Reshaping a nanobody against an actinomycete adhesin

An arginine stood out on a helix of the target, an adhesin from Actinomycetes, placing a positive charge beside strands rich in leucine and phenylalanine. The binder modelled against this site was a nanobody of 122 residues.

Target sequence: MLTLTENAQTAVETLTTRAGLPEEGGLRIAEQDSGGFELALVAEPAPGDDVVAQGAARVYVDQRTSQSLTDQQLDVEPSGTGTAFTLTRQ

Starting nanobody: QVQLVESGGGLVQPGGSLRLSCAASGFTFSDYAMTWVRQAPGKGPEWIADIIGSGAKYRDDSTKGRFTISRDNAKNTLYLQMTSLKPEDTALYYCTAEAIKWYINQPPPDYRGPGTQVTVSS

The predicted pose of the binder on its target:
């Protein structure tokens, strides 16, 4: 389904650790009605979320969004002084 | 427009107490991790504590146990309660905000206030 690059795995692990989230904490991806994707740091998955686990990284995908992310890869790239998550088709 | 405005600093004697406030506007306060940072003249920044939701994390051993971070999301305000103040606590204290909700293809937004001066002296 959705996959993570090694760089995305590291970024999620870093964000969740820096935020002091519990072990089940992760990055949640949810598609907006406008067609964009909202990202959130969460302490646990929402009911019905699909779970992508890779190492200590946890990525939670809203059930509606899971269909839109079939064959997608989560990666990261530099953006200004920060780091942005990106989605690309595989 | 985003604003972070600190207040409550000032001159206090050793052993005294102060409560700093950071008033926020222009963004959804509960969607941001909030941090207190201090910087003394000629020194680098020292991260004191951060808070996400109700979960506080203290990053500075020299202030741990003396300083308490809290937030009131209904008032869009972050607090730092300082007790047993020492001359080495003299610094500019400022708050920062980093988004815990944002969008794909963008870094999380972050903001910093101008700070409030705390001076601990006899």
């Amino acid at each position: 389904m959705l996959t993570l690059t090694e760089n995305a795995q590291t970024a999620v692990e870093t964000l969740t650790t820096r935020a002091g989230l519990p072990e089940e904490g992760g990055l949640r991806i949810a598609e907006q009605d406008s067609g964009g994707f909202e990202l959130a740091l969460v302490a646990e998955p929402a009911p019905g979320d699909d779970v992508v686990a890779q190492g200590a990284a946890r990525v939670y995908v809203d059930q509606r969004t899971s269909q839109s992310l079939t064959d997608q890869q989560l990666d990261v790239e530099p953006s200004g002084t920060g780091t942005a998550f990106t989605l690309t088709r595989q | 427009q985003v604003q972070l405005v600190e207040s409550g600093g000032g001159l206090v004697q050793p052993g005294g107490s102060l409560r700093l406030s950071c008033a926020a506007s222009g963004f959804t306060f509960s969607d941001y991790a909030m941090t207190w940072v201090r910087q003394a003249p000629g020194k680098g920044p020292e991260w004191i504590a951060d808070i996400i939701g109700s979960g506080a994390k203290y990053r500075d051993d020299s202030t741990k146990g003396r300083f308490t971070i809290s937030r009131d999301n209904a008032k869009n305000t972050l607090y730092l309660q300082m007790t047993s103040l020492k001359p080495e606590d003299t610094a500019l204290y400022y708050c920062t905000a980093e988004a815990i909700k944002w969008y794909i293809n963008q870094p999380p937004p972050d903001y910093r206030g101008p700070g409030t001066q705390v001076t601990v002296s006899s």

All structures were predicted, and every outcome came from a computed score of the interface, untested by experiment. Residues were numbered sequentially along each chain, without an antibody numbering scheme.

At the outset, CDR3 residues I100, W102, I104 and N105 made backbone hydrogen bonds with target L41, L39, F37 and F85, respectively. Binder E98 formed a salt bridge with the arginine, R18, while CDR2 lay against the end of its helix. Each mutant was built on the current lead and compared with it.

The CDR2 mutation I52L ranked far worse than the starting design. Isoleucine had rested on target A19, and leucine moved the side-chain branch one carbon outward. The mutant could not be placed reliably, so its contacts offered no explanation.

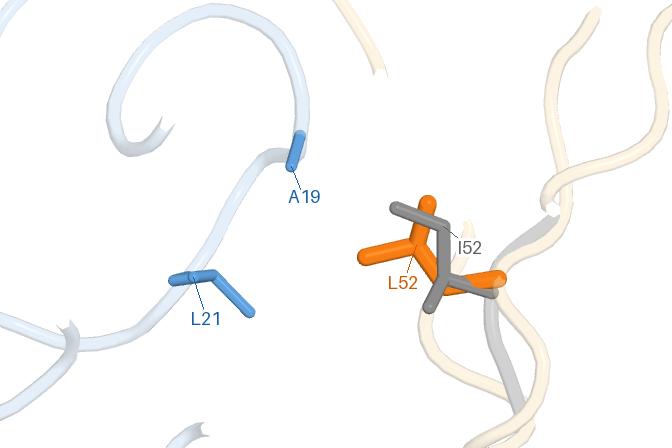
I52L overlaid on the earlier pose near target A19 and L21, with the old side chain gray, the new one orange and target residues blue. These views use one predicted model apiece and draw its polar contacts as dashes; some don't hold up in repeat predictions, and the text doesn't count them.

K57I, also in CDR2, was predicted to be very harmful. Lysine had lain against target G20, and with a branched hydrocarbon replacing that flexible, charged chain, no dependable binding geometry emerged.

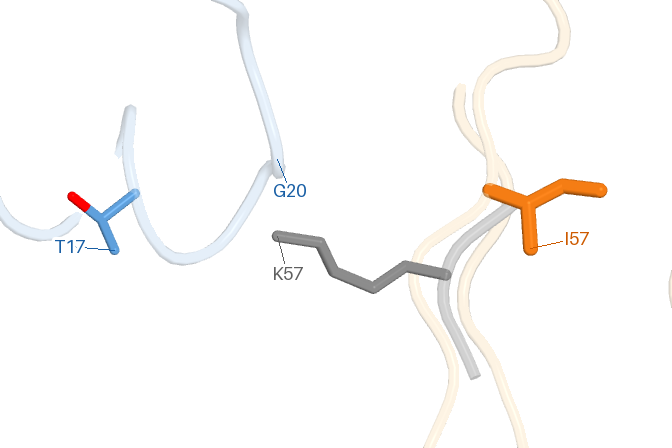
K57I overlaid on the earlier pose near target T17 and G20.

I52T+K101I was inferior by the score. The smaller threonine only grazed target A19, and position 101 in CDR3 shifted from target A40 to E38. Target R18 also lost its salt bridge with binder E98 and its backbone hydrogen bond with binder R59. Neither mutation could be blamed separately.

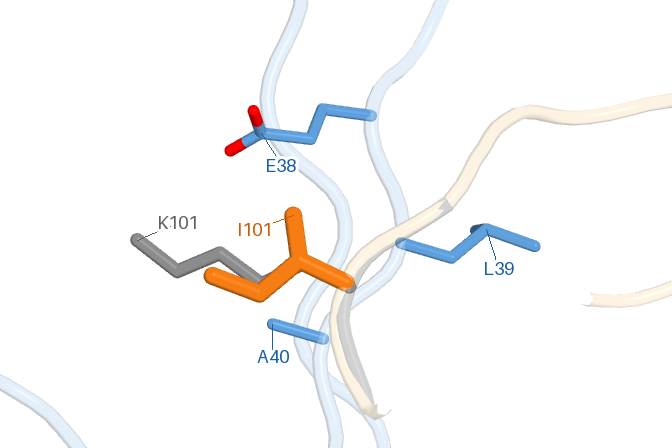
K101I beside target E38, L39 and A40.

W102I+I104T in CDR3 was predicted to bind much worse. The tryptophan had nestled among target L15, L27, L39, L41 and F85, and the isoleucine against F37, L39, F85, T86 and L87. The mutant had no trustworthy placement, plausibly because smaller side chains, one of them polar, covered this hydrophobic surface poorly.

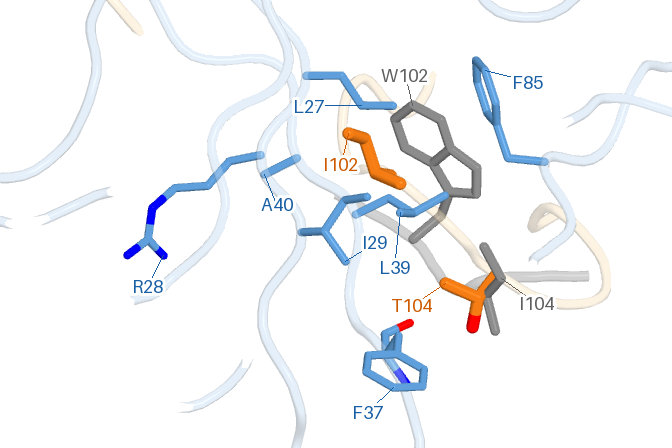
W102I+I104T overlaid on the earlier pose near target L27, F37, L39 and F85.

R59Q in CDR2 ranked far below the current lead. The binder's arginine had donated a hydrogen bond to the backbone of target R18. The shorter, neutral glutamine may have lacked the reach, although the complex was too uncertain to show this.

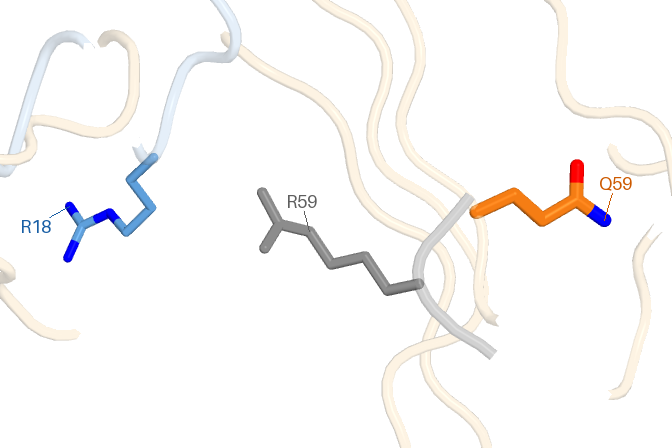
R59Q overlaid on the earlier pose near target R18.

I52L+D110Y was predicted to be helpful and became the current lead. L52 met target L21 instead of A19, and Y110 in CDR3 leaned on target R18, where aspartate had made no lasting contact. Binder A33 gained target A19 and binder Y58 gained target L21 and P22, while R59 gave up its bond to the R18 backbone. Since I52L alone had ranked far worse, the leucine apparently depended on the tyrosine, whose flat ring was chemically suited to lying against an arginine.

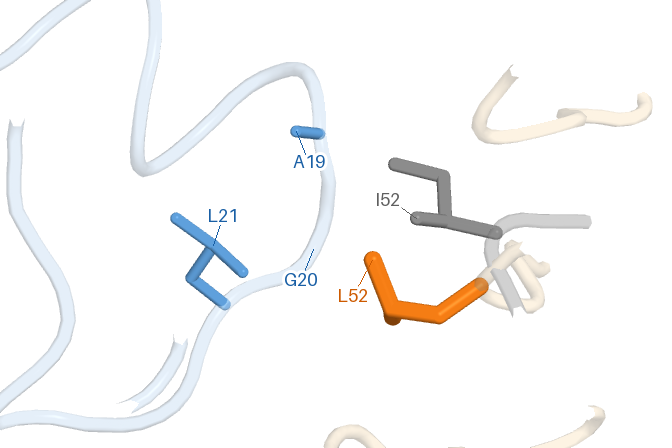
I52L beside target A19, G20 and L21.

Y103D in CDR3 was predicted to be harmless, ranking about level, and was not kept. Tyrosine had touched target Q32 and E38, whereas aspartate merely brushed F37, and binder I100 lost its packing against target L41. The ring's contacts therefore seemed to contribute little.

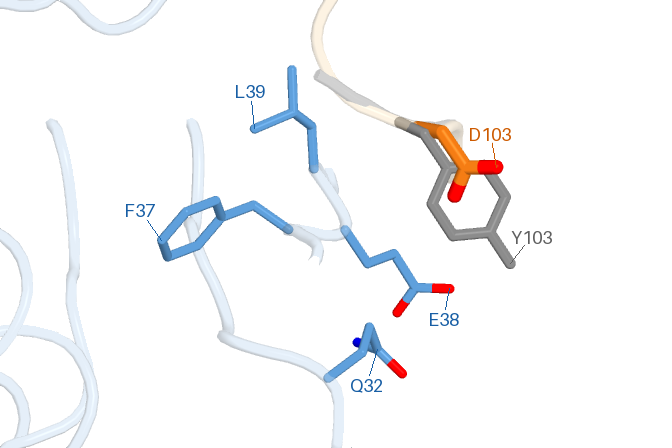
Y103D beside target Q32, F37, E38 and L39.

K57I, repeated on the new lead, was far inferior by the score. Neither side chain held a steady target contact here, yet binder A33 parted from target A19, Y58 from target A43, and R59 from the backbone of target T17, its new partner. The lysine may have mattered indirectly, through the conformation of CDR2.

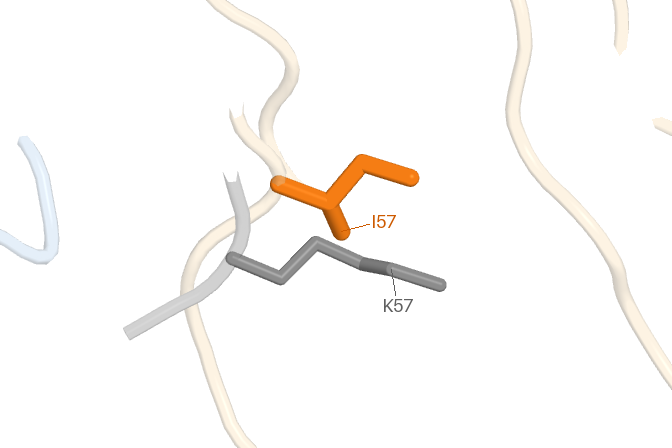
K57I, with no target residue near enough to be drawn.

A33L in CDR1 ranked worse. Alanine had fitted against target A19, but leucine only skimmed R18, and binder P108 and Y110 lost target L15 and R18, respectively. The extra bulk probably hindered a close approach to the helix.

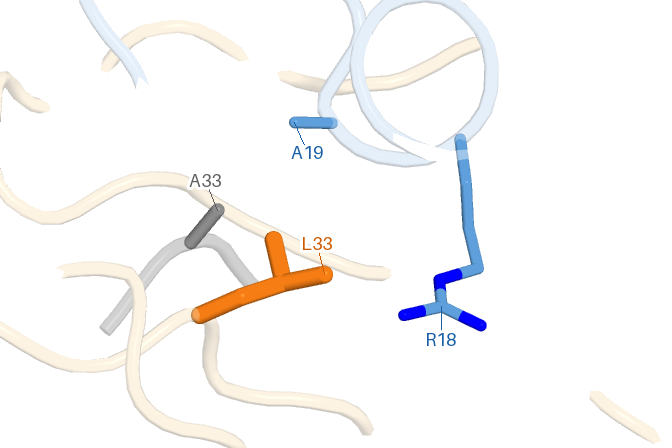
A33L beside target R18 and A19.

The reversion L52I was predicted to bind worse. Isoleucine returned to target A19 and binder R59 regained the R18 backbone, but binder A33 lost A19 and Y58 lost target L21 and P22. This mutant isolated a contribution from leucine when Y110 was present, perhaps that of leaving A19 free for A33.

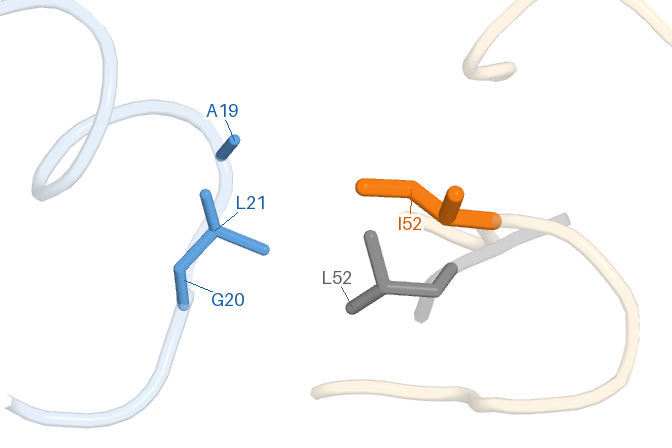
L52I beside target A19, G20 and L21.

I100T in CDR3 was superior by the score and was carried forward. Threonine preserved both the backbone hydrogen bond and the packing with target L41, while binder Y58 slipped off target L21. These contacts did not explain the gain.

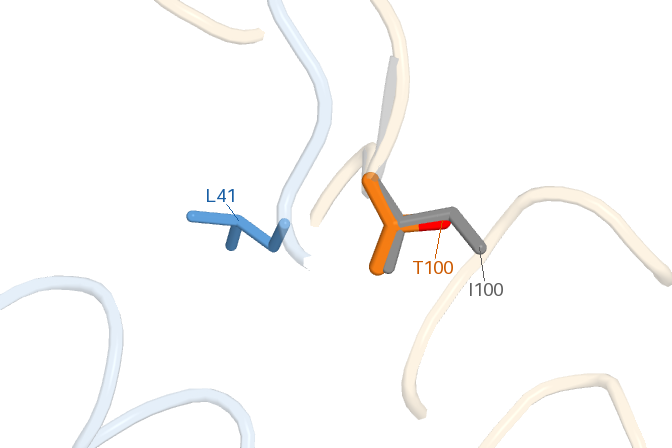
I100T beside target L41.

A33L, now alongside T100, was predicted to be strongly harmful. This time leucine kept the contact with target A19, but binder Y58 lost target A43, R59 its bond to target T17, and E98 its packing against target R18. Again, a larger residue appeared to be accommodated at the expense of other contacts.

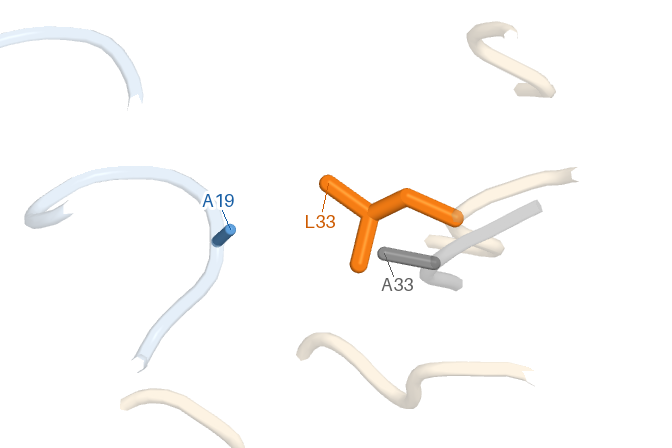
A33L beside target A19.

T100S ranked much worse. Serine retained the backbone bond to target L41 but no longer packed against it, and binder A33, E98 and P108 lost their packing on the helix. Isoleucine and threonine both branch at the beta carbon, so the position seemed to need the nonpolar contact or backbone restraint that such branching supplied.

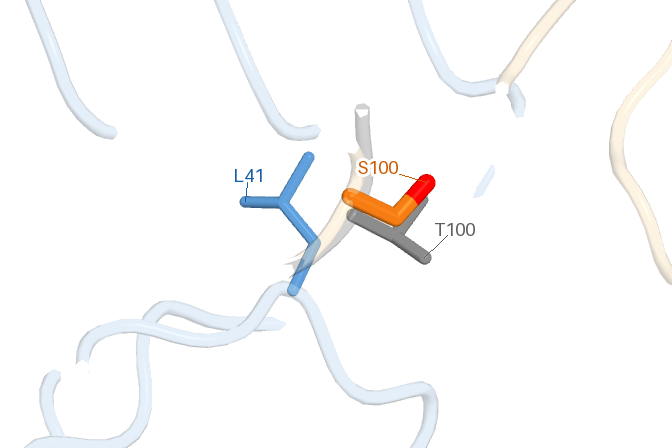
T100S beside target L41.

Y58I in CDR2 was predicted to bind far worse. The ring had spanned target P22 and A43, whereas isoleucine scarcely reached A19 and G20, and binder A33, E98 and P108 again lost their helix packing. Aromatic rings often sit well against proline, and the shorter aliphatic chain was probably a poor substitute.

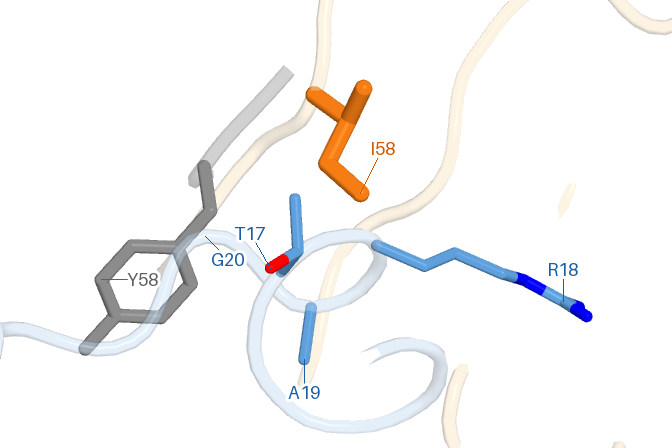
Y58I near target T17, R18, A19 and G20, with the old binder overlaid on the new pose.

N105S in CDR3 left the ranking essentially unchanged, and asparagine stayed. Both residues bonded to target F85 from backbone to backbone, an interaction that required no particular side chain.

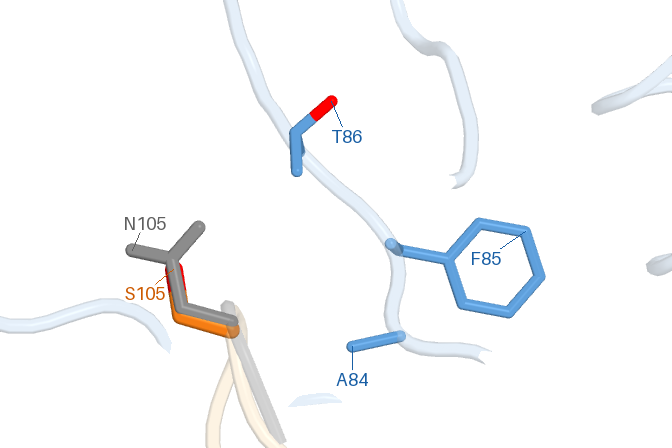
N105S beside target A84, F85 and T86.

Y110K was greatly inferior by the score. Tyrosine had covered target R18, but lysine found no stable partner. Binder A33 lost target A19, R59 lost target T17, and Y58 exchanged target A43 for G20. Removing the ring and bringing a positive charge near the arginine were both plausible causes.

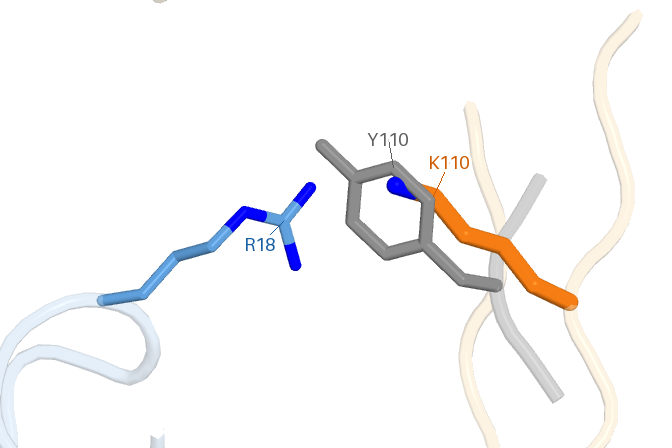
Y110K beside target R18.

E98L in CDR3 was predicted to bind better and became the current lead. Glutamate had packed against target R18, formed a salt bridge with it and hydrogen-bonded to the A19 backbone. Leucine surrendered the polar bonds but settled against L15, R18 and A19, and binder Y58 recovered target L21. Burying a charge carries a desolvation cost, so a hydrocarbon probably suited this largely nonpolar stretch of helix better.

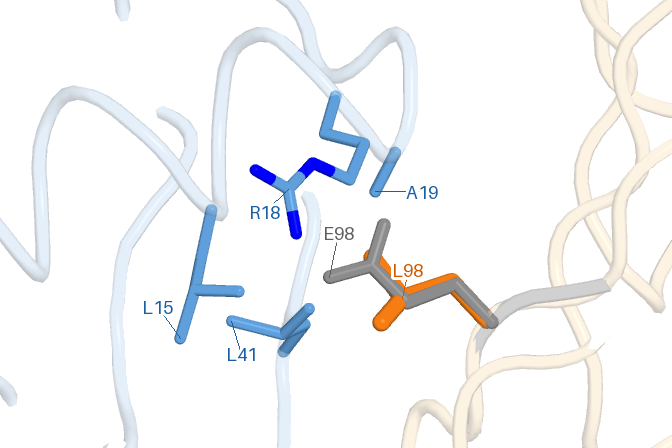
E98L beside target L15, R18, A19 and L41.

L98E+N105G ranked worse. Glutamate restored the salt bridge with target R18 but gave up the packing on L15 and A19. Glycine kept the backbone bond to target F85, and binder W102 lost target A40. The result agreed with a preference for leucine at 98, although glycine's flexibility could also have contributed.

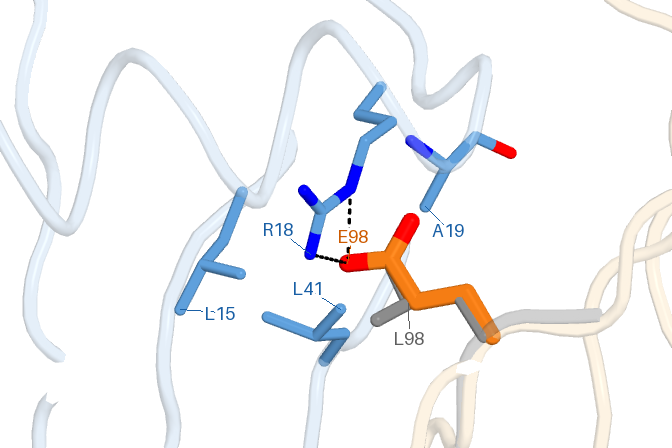
L98E beside target L15, R18, A19 and L41.

L98W was predicted to be highly harmful. Of leucine's partners, tryptophan retained only target R18, while binder W102, P107 and P108 lost target A40, T83 and L15, respectively. Hydrophobicity alone was apparently insufficient, and the large ring probably disturbed the seating of CDR3.

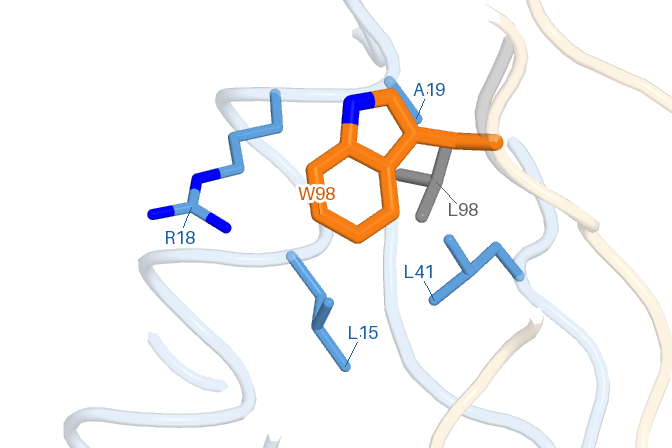
L98W beside target L15, R18, A19 and L41.

The best design overall thus carried I52L+E98L+I100T+D110Y. It ranked far better than the starting nanobody, and its interface was predicted with confidence.

Final nanobody: QVQLVESGGGLVQPGGSLRLSCAASGFTFSDYAMTWVRQAPGKGPEWIADILGSGAKYRDDSTKGRFTISRDNAKNTLYLQMTSLKPEDTALYYCTALATKWYINQPPPYYRGPGTQVTVSS

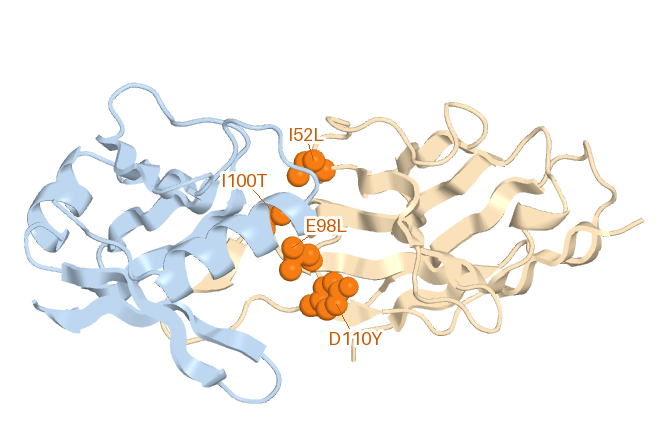
The whole final complex, with the target pale blue, the binder pale orange and side chains that differ from the start as orange spheres.

Against this adhesin, the predictions favored a CDR3 whose backbone bonded to target F37, L39, L41 and F85, with the large hydrophobic W102 and I104 covering the strands, although those two were only tested together. Position 100 did best with a small, beta-branched threonine against target L41. Positions 103 and 105 each tolerated a smaller polar residue.

Along the helix and the following loop, the predictions favored a medium-sized aliphatic residue at 98, a small one at 33, tyrosine at 58 against target P22, and tyrosine at 110 against target R18, accompanied by leucine at 52. They also favored keeping K57 and R59. The changes they argued against were added bulk at 33, tryptophan or glutamate at 98, serine at 100, isoleucine at 57 or 58, and lysine at 110. In the models, the target's arginine was better served by close, well-sized packing than by an opposing charge.